The target is a 2Fe-2S ferredoxin-type domain-containing protein from Marispirochaeta aestuarii.

Target sequence: MARLTVQPENRSYPLSATVSLLNTLLRNSHPIQHKCGGKTQCGTCRIRILEGSRFLNPVGENELNRLGQENLAAGLRLACQTFAYGDVSIEIPKD

Starting nanobody (both chains numbered sequentially, without an antibody scheme): QVQLQESGGGLVQAGGSLRLSCAASGRTSSVDDMGWFRKAPGKEREFVAAIRWRGGSIYYADSVKGRFAFSRDNAKNTVYLQMNSLKPEDTAVYYCVAIRYKYYYDDDNKAYFYWGQGTQVTVSS

Computed backbone of the complex, before any changes:
Amino acid sequence: MARLTVQPENRSYPLSATVSLLNTLLRNSHPIQHKCGGKTQCGTCRIRILEGSRFLNPVGENELNRLGQENLAAGLRLACQTFAYGDVSIEIPKD
Amino acid sequence: QVQLQESGGGLVQAGGSLRLSCAASGRTSSVDDMGWFRKAPGKEREFVAAIRWRGGSIYYADSVKGRFAFSRDNAKNTVYLQMNSLKPEDTAVYYCVAIRYKYYYDDDNKAYFYWGQGTQVTVSS
């Protein structure tokens, strides 16, 4: 079973490839901003990929439009639009 | 939904090459990504390579980057995995996968995975 690890807390949760990173965090009561409930309408569920980027679904047009190429190049993704097929380590940016 | 048929597996010596093929049929117009996963004995299934069907972005696992090359033939709804410089640790059943992401306004976003039956690749030392 793949795992989602959140730093710096070093908390690790089971990760299903069919469940978004946002819903994985919410199911485990891990705090994360998600103004639209993760329904792809806002850009508030931001995460930074620390390890495991090769396991992620590709960035789609909506995610690119909301984050922009500079943020994507810095490793940011929207947790609500991100799925992972293997072990992933992230941090949740504070602003 | 989507049916996948893999071919091209077999036995090869270390350093050798194989080319896997995967033909998709059915509701292929809704597929977002296609790719390859593999399962070795005693290990969990792992990602190998995938392509975003529209736009053509290709992603590889670090363990195969530089040795494997993913390609596609849109007219035949077929993807290929060219595997070069094969190592014994590449021994596994290789599965073709088609992935469909759905983003809902009023429900959870979902990913749907459609798997082929798998093809055995064995790399001898």

All structures and effects below came from modelling, and none was verified by experiment.

## Mutant 1: p.Tyr104Phe

Predicted binding strength for p.Tyr104Phe was lower than for the starting design, which remained the reference. Tyr104, in CDR3, had only grazed target Lys39 and Thr40, yet without its hydroxyl the complex could not be placed reliably. Such faint contacts did not explain the loss.

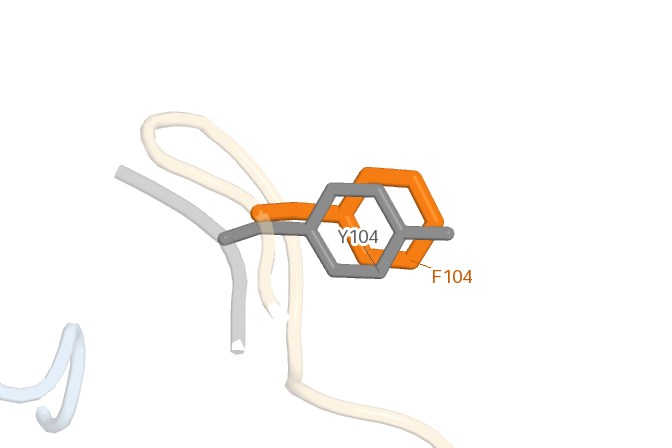
Nanobody p.Tyr104Phe on the earlier pose, with the old side chain gray and the new orange; target residues, blue elsewhere, are too distant to appear. The close-ups each come from a single predicted structure, whose polar contacts are dashed; a bond that most other predictions lack is treated as absent in the text.

## Mutant 2: p.Asp32Asn

The modelled outcome of p.Asp32Asn was improved engagement, making this mutant the reference. Asp32, in CDR1, had no stable target contact, and the neutral Asn merely brushed target Pro58.

However, the pose shifted. Nanobody Asp33 moved from target Pro58 to Tyr85, which nanobody Ala50 also reached, and nanobody Arg52 gained a hydrogen bond to the target's Leu56 backbone. Nanobody Tyr59 and Asp62 stopped packing against target Pro58 and Arg54, respectively. The benefit probably came from this reseating.

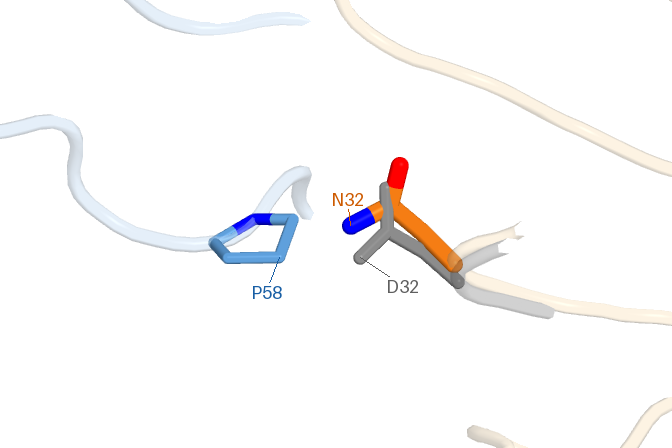
p.Asp32Asn near target Pro58, with the old nanobody overlaid on the new pose.

## Mutant 3: p.Arg100Glu

Next to the reference, p.Arg100Glu was predicted to bind better, and it was carried forward along with Asn32. Neither side chain at this CDR3 position touched the target consistently. Reversing the charge may have affected loop shape or longer-range electrostatics, but the contacts gave no explanation.

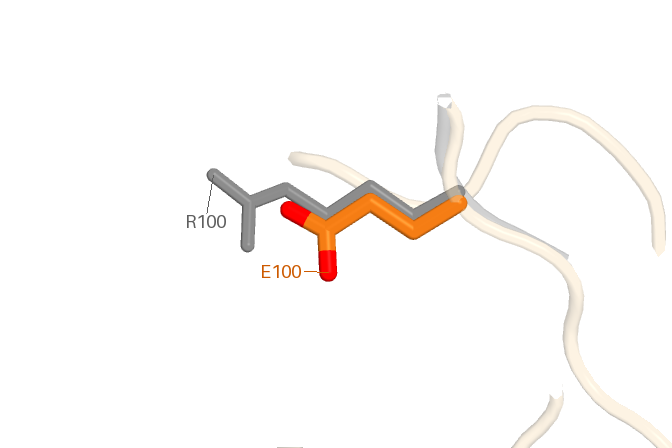
p.Arg100Glu, with no target residue close enough to draw.

## Mutant 4: p.Asn109Asp

The expected effect of p.Asn109Asp on affinity was detrimental, so Asn stayed. Both versions of this CDR3 residue hydrogen-bonded to target Gln81 and lay against target Phe83. With the contacts unchanged, one possible cause was the cost of shielding a carboxylate from water beside an aromatic ring.

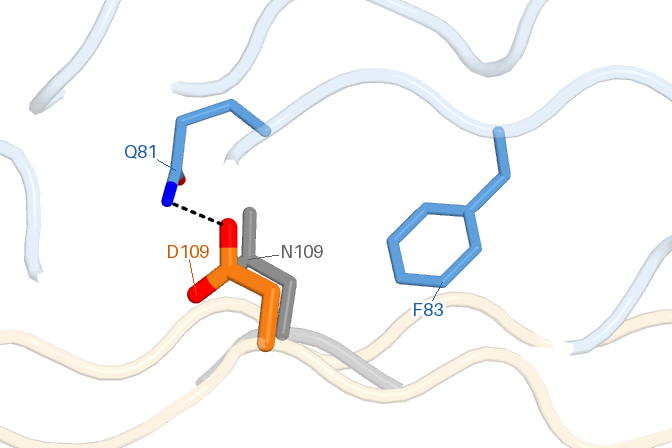
p.Asn109Asp with target Gln81 and Phe83.

## Mutant 5: p.Ile58Ala

When assessed in the model, p.Ile58Ala badly underperformed the reference and was dropped. Ile58, in CDR2, had no persistent target contact, but the Ala mutant gave no dependable pose. The larger side chain may have braced CDR2, although interface contacts could not show that.

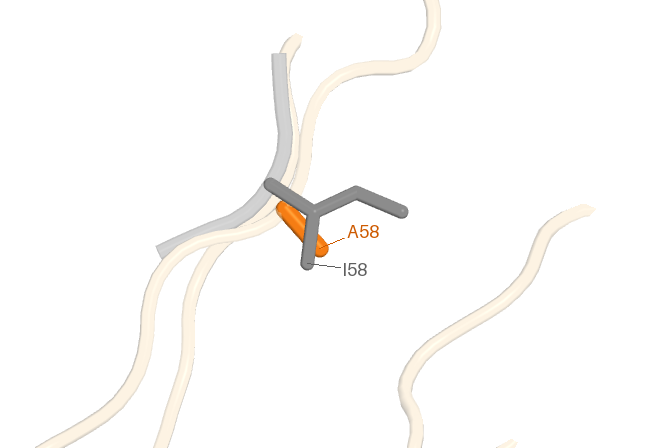
p.Ile58Ala on the earlier pose, with no target residue in range.

## Mutant 6: p.Tyr103Lys

Binding of p.Tyr103Lys was computed to be far weaker than that of the reference. Tyr103, in CDR3, had hydrogen-bonded to target Asn57 and the Pro58 backbone while resting against Gly60. Lys held none of these contacts, suggesting that a flexible cation could not replace a flat ring with a well-placed hydroxyl.

The pose also moved. Nanobody Asn109 gained a hydrogen bond to the target's Cys80 backbone, but Asp33 lost its packing against target Tyr85, and Asp106 its bond to target Gln41. Tyr103 was kept.

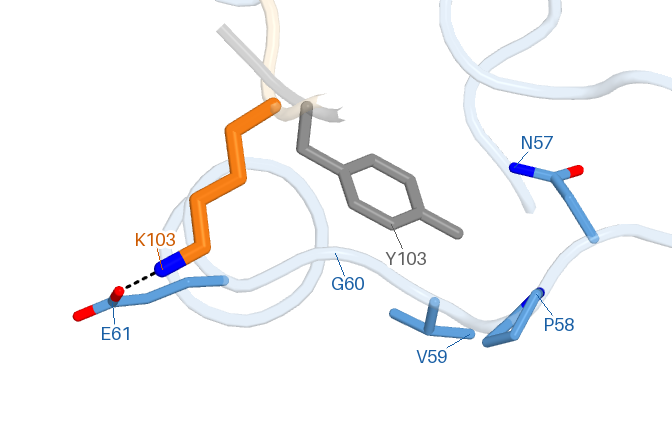
p.Tyr103Lys beside the target stretch from Asn57 to Glu61.

## Mutant 7: p.Ile99Tyr

For target engagement, p.Ile99Tyr brought a large predicted loss and was discarded. Ile99, in CDR3, had provided a compact hydrophobic surface for target Tyr85. With Tyr there, no reliable pose emerged, perhaps because a second ring could not fit where several nanobody residues already surrounded Tyr85.

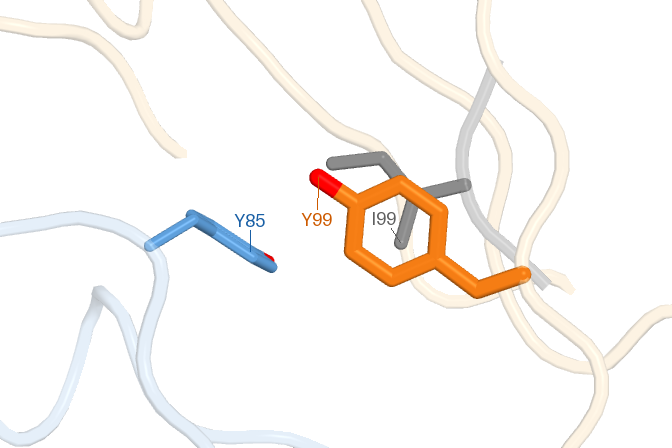
p.Ile99Tyr next to target Tyr85.

## Mutant 8: p.Ala111Phe

Compared with the reference, p.Ala111Phe was expected to bind much worse, and Ala remained. The methyl group of this CDR3 residue had sat against target Phe83. The mutant could not be positioned with confidence, which suggested too little room for a phenyl ring.

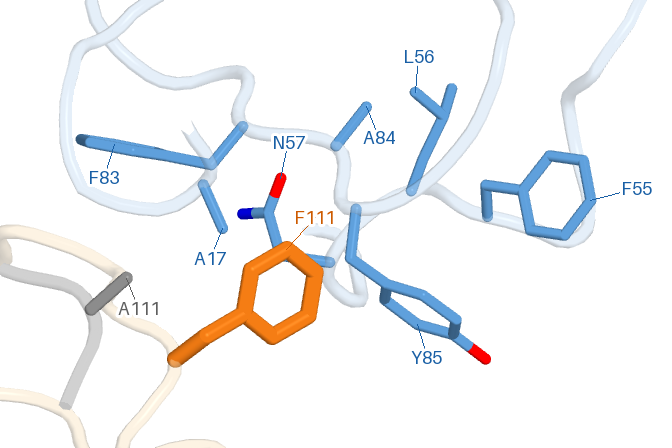
p.Ala111Phe among target residues including Ala17, Asn57, Phe83 and Tyr85.

## Mutant 9: p.Tyr104Thr

The modelled effect of p.Tyr104Thr on affinity was unfavorable, leaving the reference in place. Tyr104 had by now formed a backbone hydrogen bond to target Asn62. Thr only skimmed that residue, although nanobody Tyr105 gained contact with it. Since neither Phe nor Thr had matched Tyr, the whole phenolic side chain may have helped shape the loop.

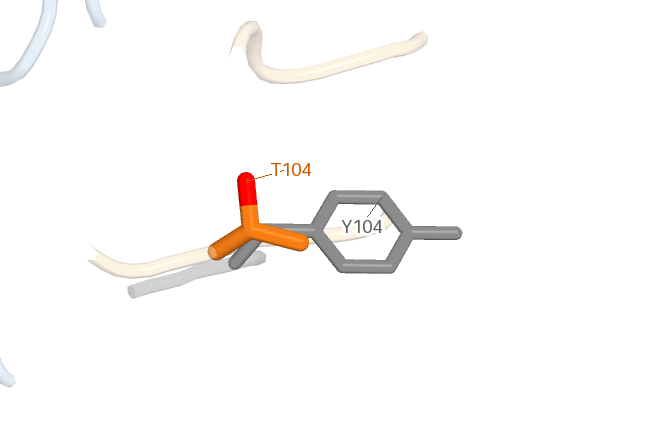
p.Tyr104Thr, with no target residue near enough to show.

## Mutant 10: p.Asp106Ser

In the prediction, p.Asp106Ser performed about like the reference and was not adopted. Asp106, in CDR3, had hydrogen-bonded to target Gln41, whereas Ser made only glancing contact with target Lys39 and Gln41. Nanobody Tyr105 settled against target Asn62. The lost bond was apparently worth little, or was compensated.

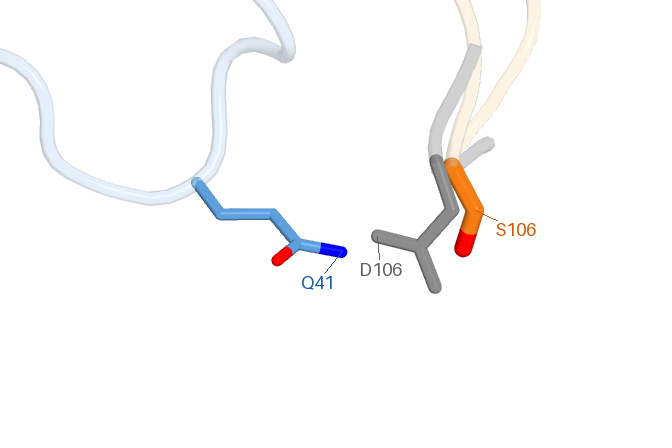
p.Asp106Ser near target Gln41.

## Mutant 11: p.Tyr59Arg

Predicted binding strength for p.Tyr59Arg fell below that of the reference, which stood. Tyr59, in CDR2, had leaned on target Arg54. The new Arg lay against target Pro58 and close to target Arg77, where like charges probably repelled.

The pose shifted, restoring starting contacts from nanobody Asp33 and Arg52 to target Pro58, and from nanobody Asp62 to target Arg54. Meanwhile, Asp33 lost both its hydrogen bond and its packing with target Tyr85, and nanobody Phe47 left target Phe55.

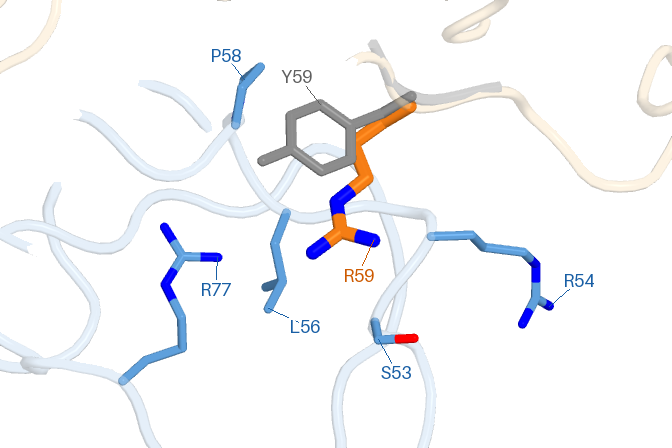
p.Tyr59Arg with target Arg54, Pro58 and Arg77, the old nanobody overlaid on the new pose.

## Mutant 12: p.Ala111Leu

The computed result of p.Ala111Leu was a large loss of engagement, so it was set aside. Leu kept Ala's contact with target Phe83 and also reached target Asn57, while nanobody Tyr105 gained a backbone hydrogen bond to target Asn62.

However, nanobody Tyr101 lost target Phe83, Phe113 lost target Thr18, and Asp106 lost its bond to target Gln41. Together with the Phe mutant, this suggested that bulk at 111 displaced useful neighbors.

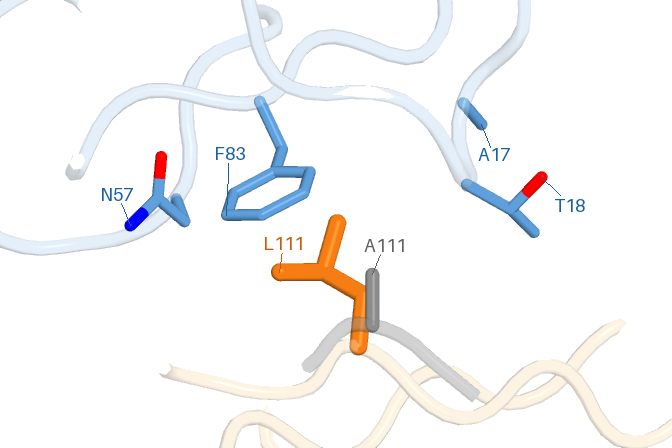
p.Ala111Leu with target Ala17, Thr18, Asn57 and Phe83.

## Mutant 13: p.Tyr59Pro

Against the reference, p.Tyr59Pro was modelled as the poorer binder and was not kept. Like Tyr, Pro touched target Arg54. Nanobody Asp62 gained a salt bridge to that arginine, but nanobody Lys65 brought a like charge near it, and Asp33 no longer packed against target Tyr85. As with Arg59, removing the aromatic ring seemed to loosen the hold on Tyr85.

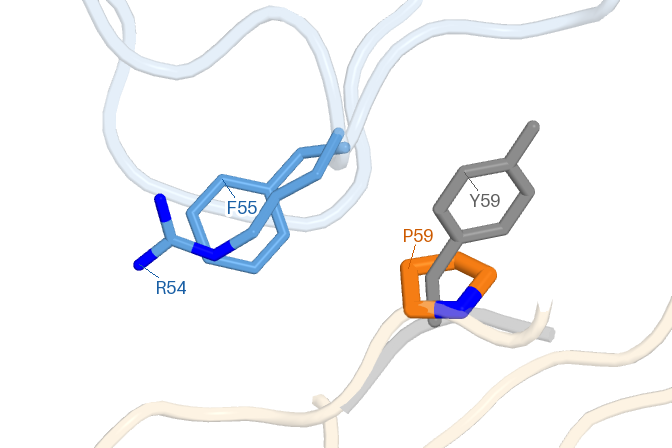
p.Tyr59Pro with target Arg54 and Phe55, the old nanobody overlaid on the new pose.

## Mutant 14: p.Asn109Gln

The expected effect of p.Asn109Gln on affinity was strongly detrimental, and Asn again stayed. Gln preserved the amide but added a methylene, and no trustworthy pose resulted. Taken with the Asp mutant, this implied that sitting between target Gln81 and Phe83 called for both a short side chain and a neutral one.

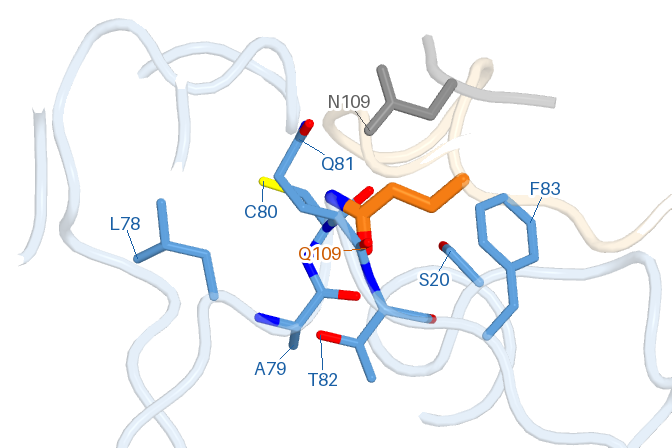
p.Asn109Gln on the earlier pose, near target residues including Cys80, Gln81 and Phe83.

## Mutant 15: p.Phe113Gln

As modelled, p.Phe113Gln fell far short of the reference and was rejected. Phe113, in CDR3, had spanned target Ala17, Thr18 and Tyr85. The mutant's placement was uncertain, presumably because a flexible polar chain could not supply the same broad nonpolar face.

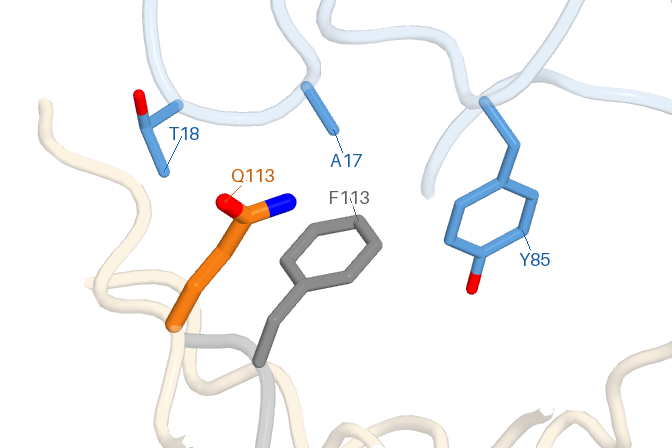
p.Phe113Gln with target Ala17, Thr18 and Tyr85.

## Mutant 16: p.Asp106Gly

Predicted binding for p.Asp106Gly was roughly level with the reference, which was retained. Gly gave up the hydrogen bond to target Gln41 and only grazed target Lys39, Thr40 and Gln41. Nanobody Tyr105 picked up target Asn62, and Asp108 formed a salt bridge with target Lys39. This part of CDR3 seemed able to trade one contact for another.

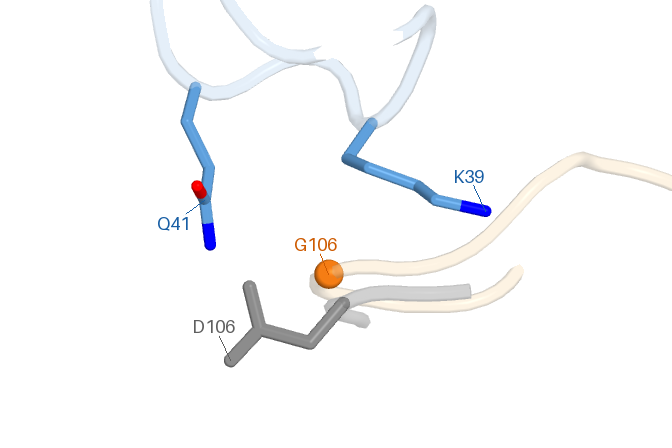
p.Asp106Gly with target Lys39 and Gln41.

## Mutant 17: p.Tyr101Arg

The modelled outcome of p.Tyr101Arg was a severe loss of engagement, so Tyr was kept. Its ring, in CDR3, had nestled against target Asn57, Pro58 and Phe83. Arg yielded no convincing pose, probably because this uncharged patch rewarded aromatic packing and offered little to a cation.

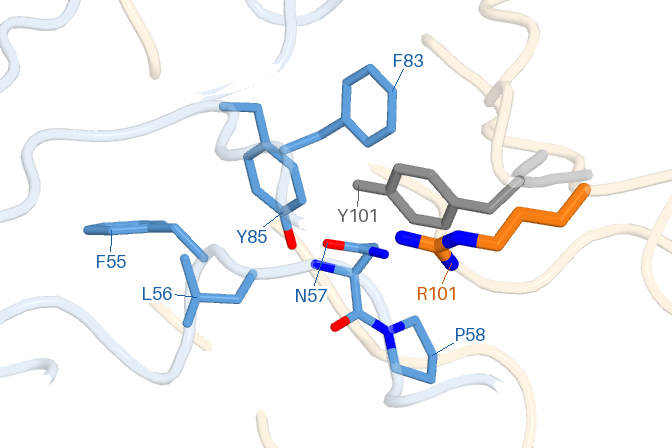
p.Tyr101Arg on the earlier pose, near target residues including Asn57, Pro58 and Phe83.

## Mutant 18: p.Tyr59Trp

Next to the reference, p.Tyr59Trp was predicted to bind better, and it became the new reference. Tyr had packed only against target Arg54, whereas Trp also reached target Phe55 and Tyr85. The larger indole plausibly joined these into one continuous contact, extending the aromatic surface that Arg and Pro had removed.

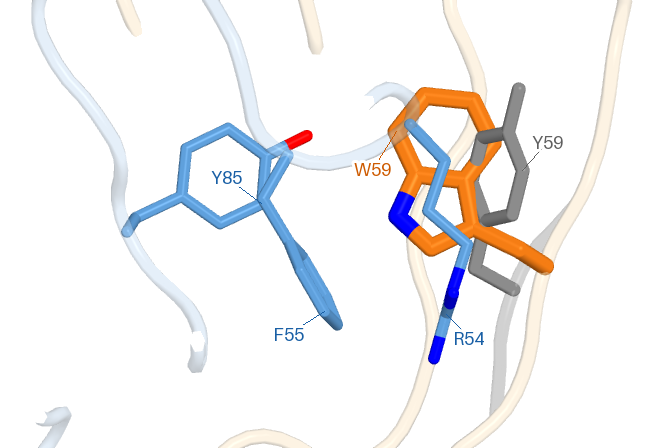
p.Tyr59Trp with target Arg54, Phe55 and Tyr85.

## Mutant 19: p.Asp106Ser

With Trp59 present, essentially no effect on affinity was expected from p.Asp106Ser, and Asp was retained. Here Asp106 only brushed target Lys39 and Gln41, and Ser made no lasting contact, so there was apparently little to lose.

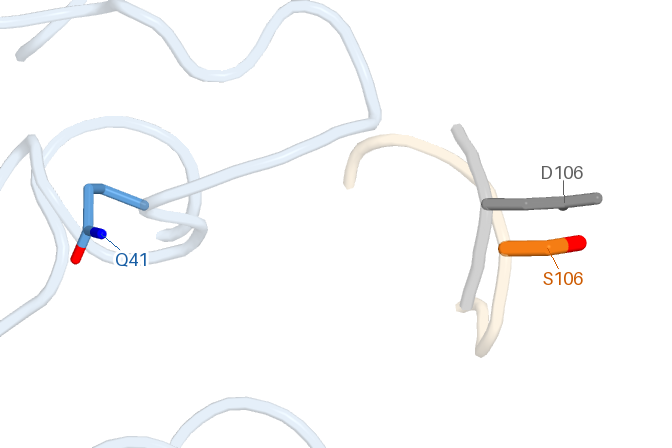
p.Asp106Ser in the Trp59 background, near target Gln41.

## The resulting design

The best design combined p.Asp32Asn, p.Arg100Glu and p.Tyr59Trp. It was predicted to bind far better than the starting nanobody, with moderate confidence in the interface.

Final sequence: QVQLQESGGGLVQAGGSLRLSCAASGRTSSVNDMGWFRKAPGKEREFVAAIRWRGGSIWYADSVKGRFAFSRDNAKNTVYLQMNSLKPEDTAVYYCVAIEYKYYYDDDNKAYFYWGQGTQVTVSS

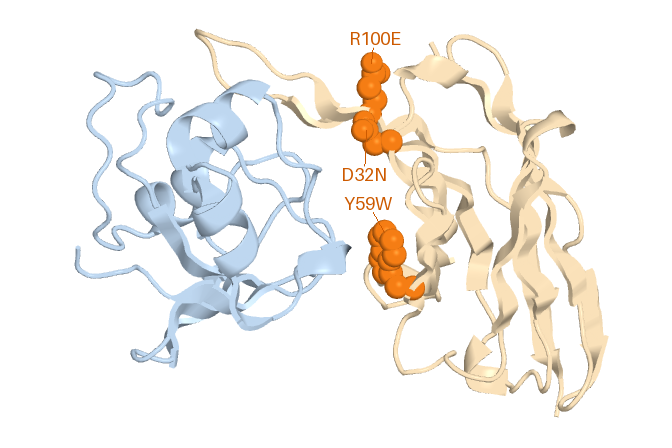
The final complex, with the target pale blue, the nanobody pale orange and the mutated side chains as orange spheres.

## What the predictions favored

The models favored close, largely hydrophobic packing around two target rings. Tyr85 was enclosed by nanobody Phe37, Phe47, Trp59, Ile99 and Phe113, with a hydrogen bond from Asp33. Phe83 met nanobody Tyr101, Asn109 and Ala111. Alongside, nanobody Tyr103 and Arg52 hydrogen-bonded to the target's Leu56–Pro58 loop. Nanobody Glu44 bonded to the target's Met1 backbone and Asp107 paired with target Lys39, though neither was varied.

The preferred nanobody side chains were a large aromatic at 59, Tyr at 101 and 103, Phe at 113, a compact aliphatic at 99, a short neutral amide at 109 and a small residue at 111. Asn32, Ile58, Glu100 and Tyr104 were also favored despite little direct side-chain contact, while 106 tolerated Asp, Ser or Gly.

The predictions argued against extra bulk at 99, 109 or 111, a negative charge at 109, Pro at 59, and positive or flexible polar residues in place of the interface aromatics.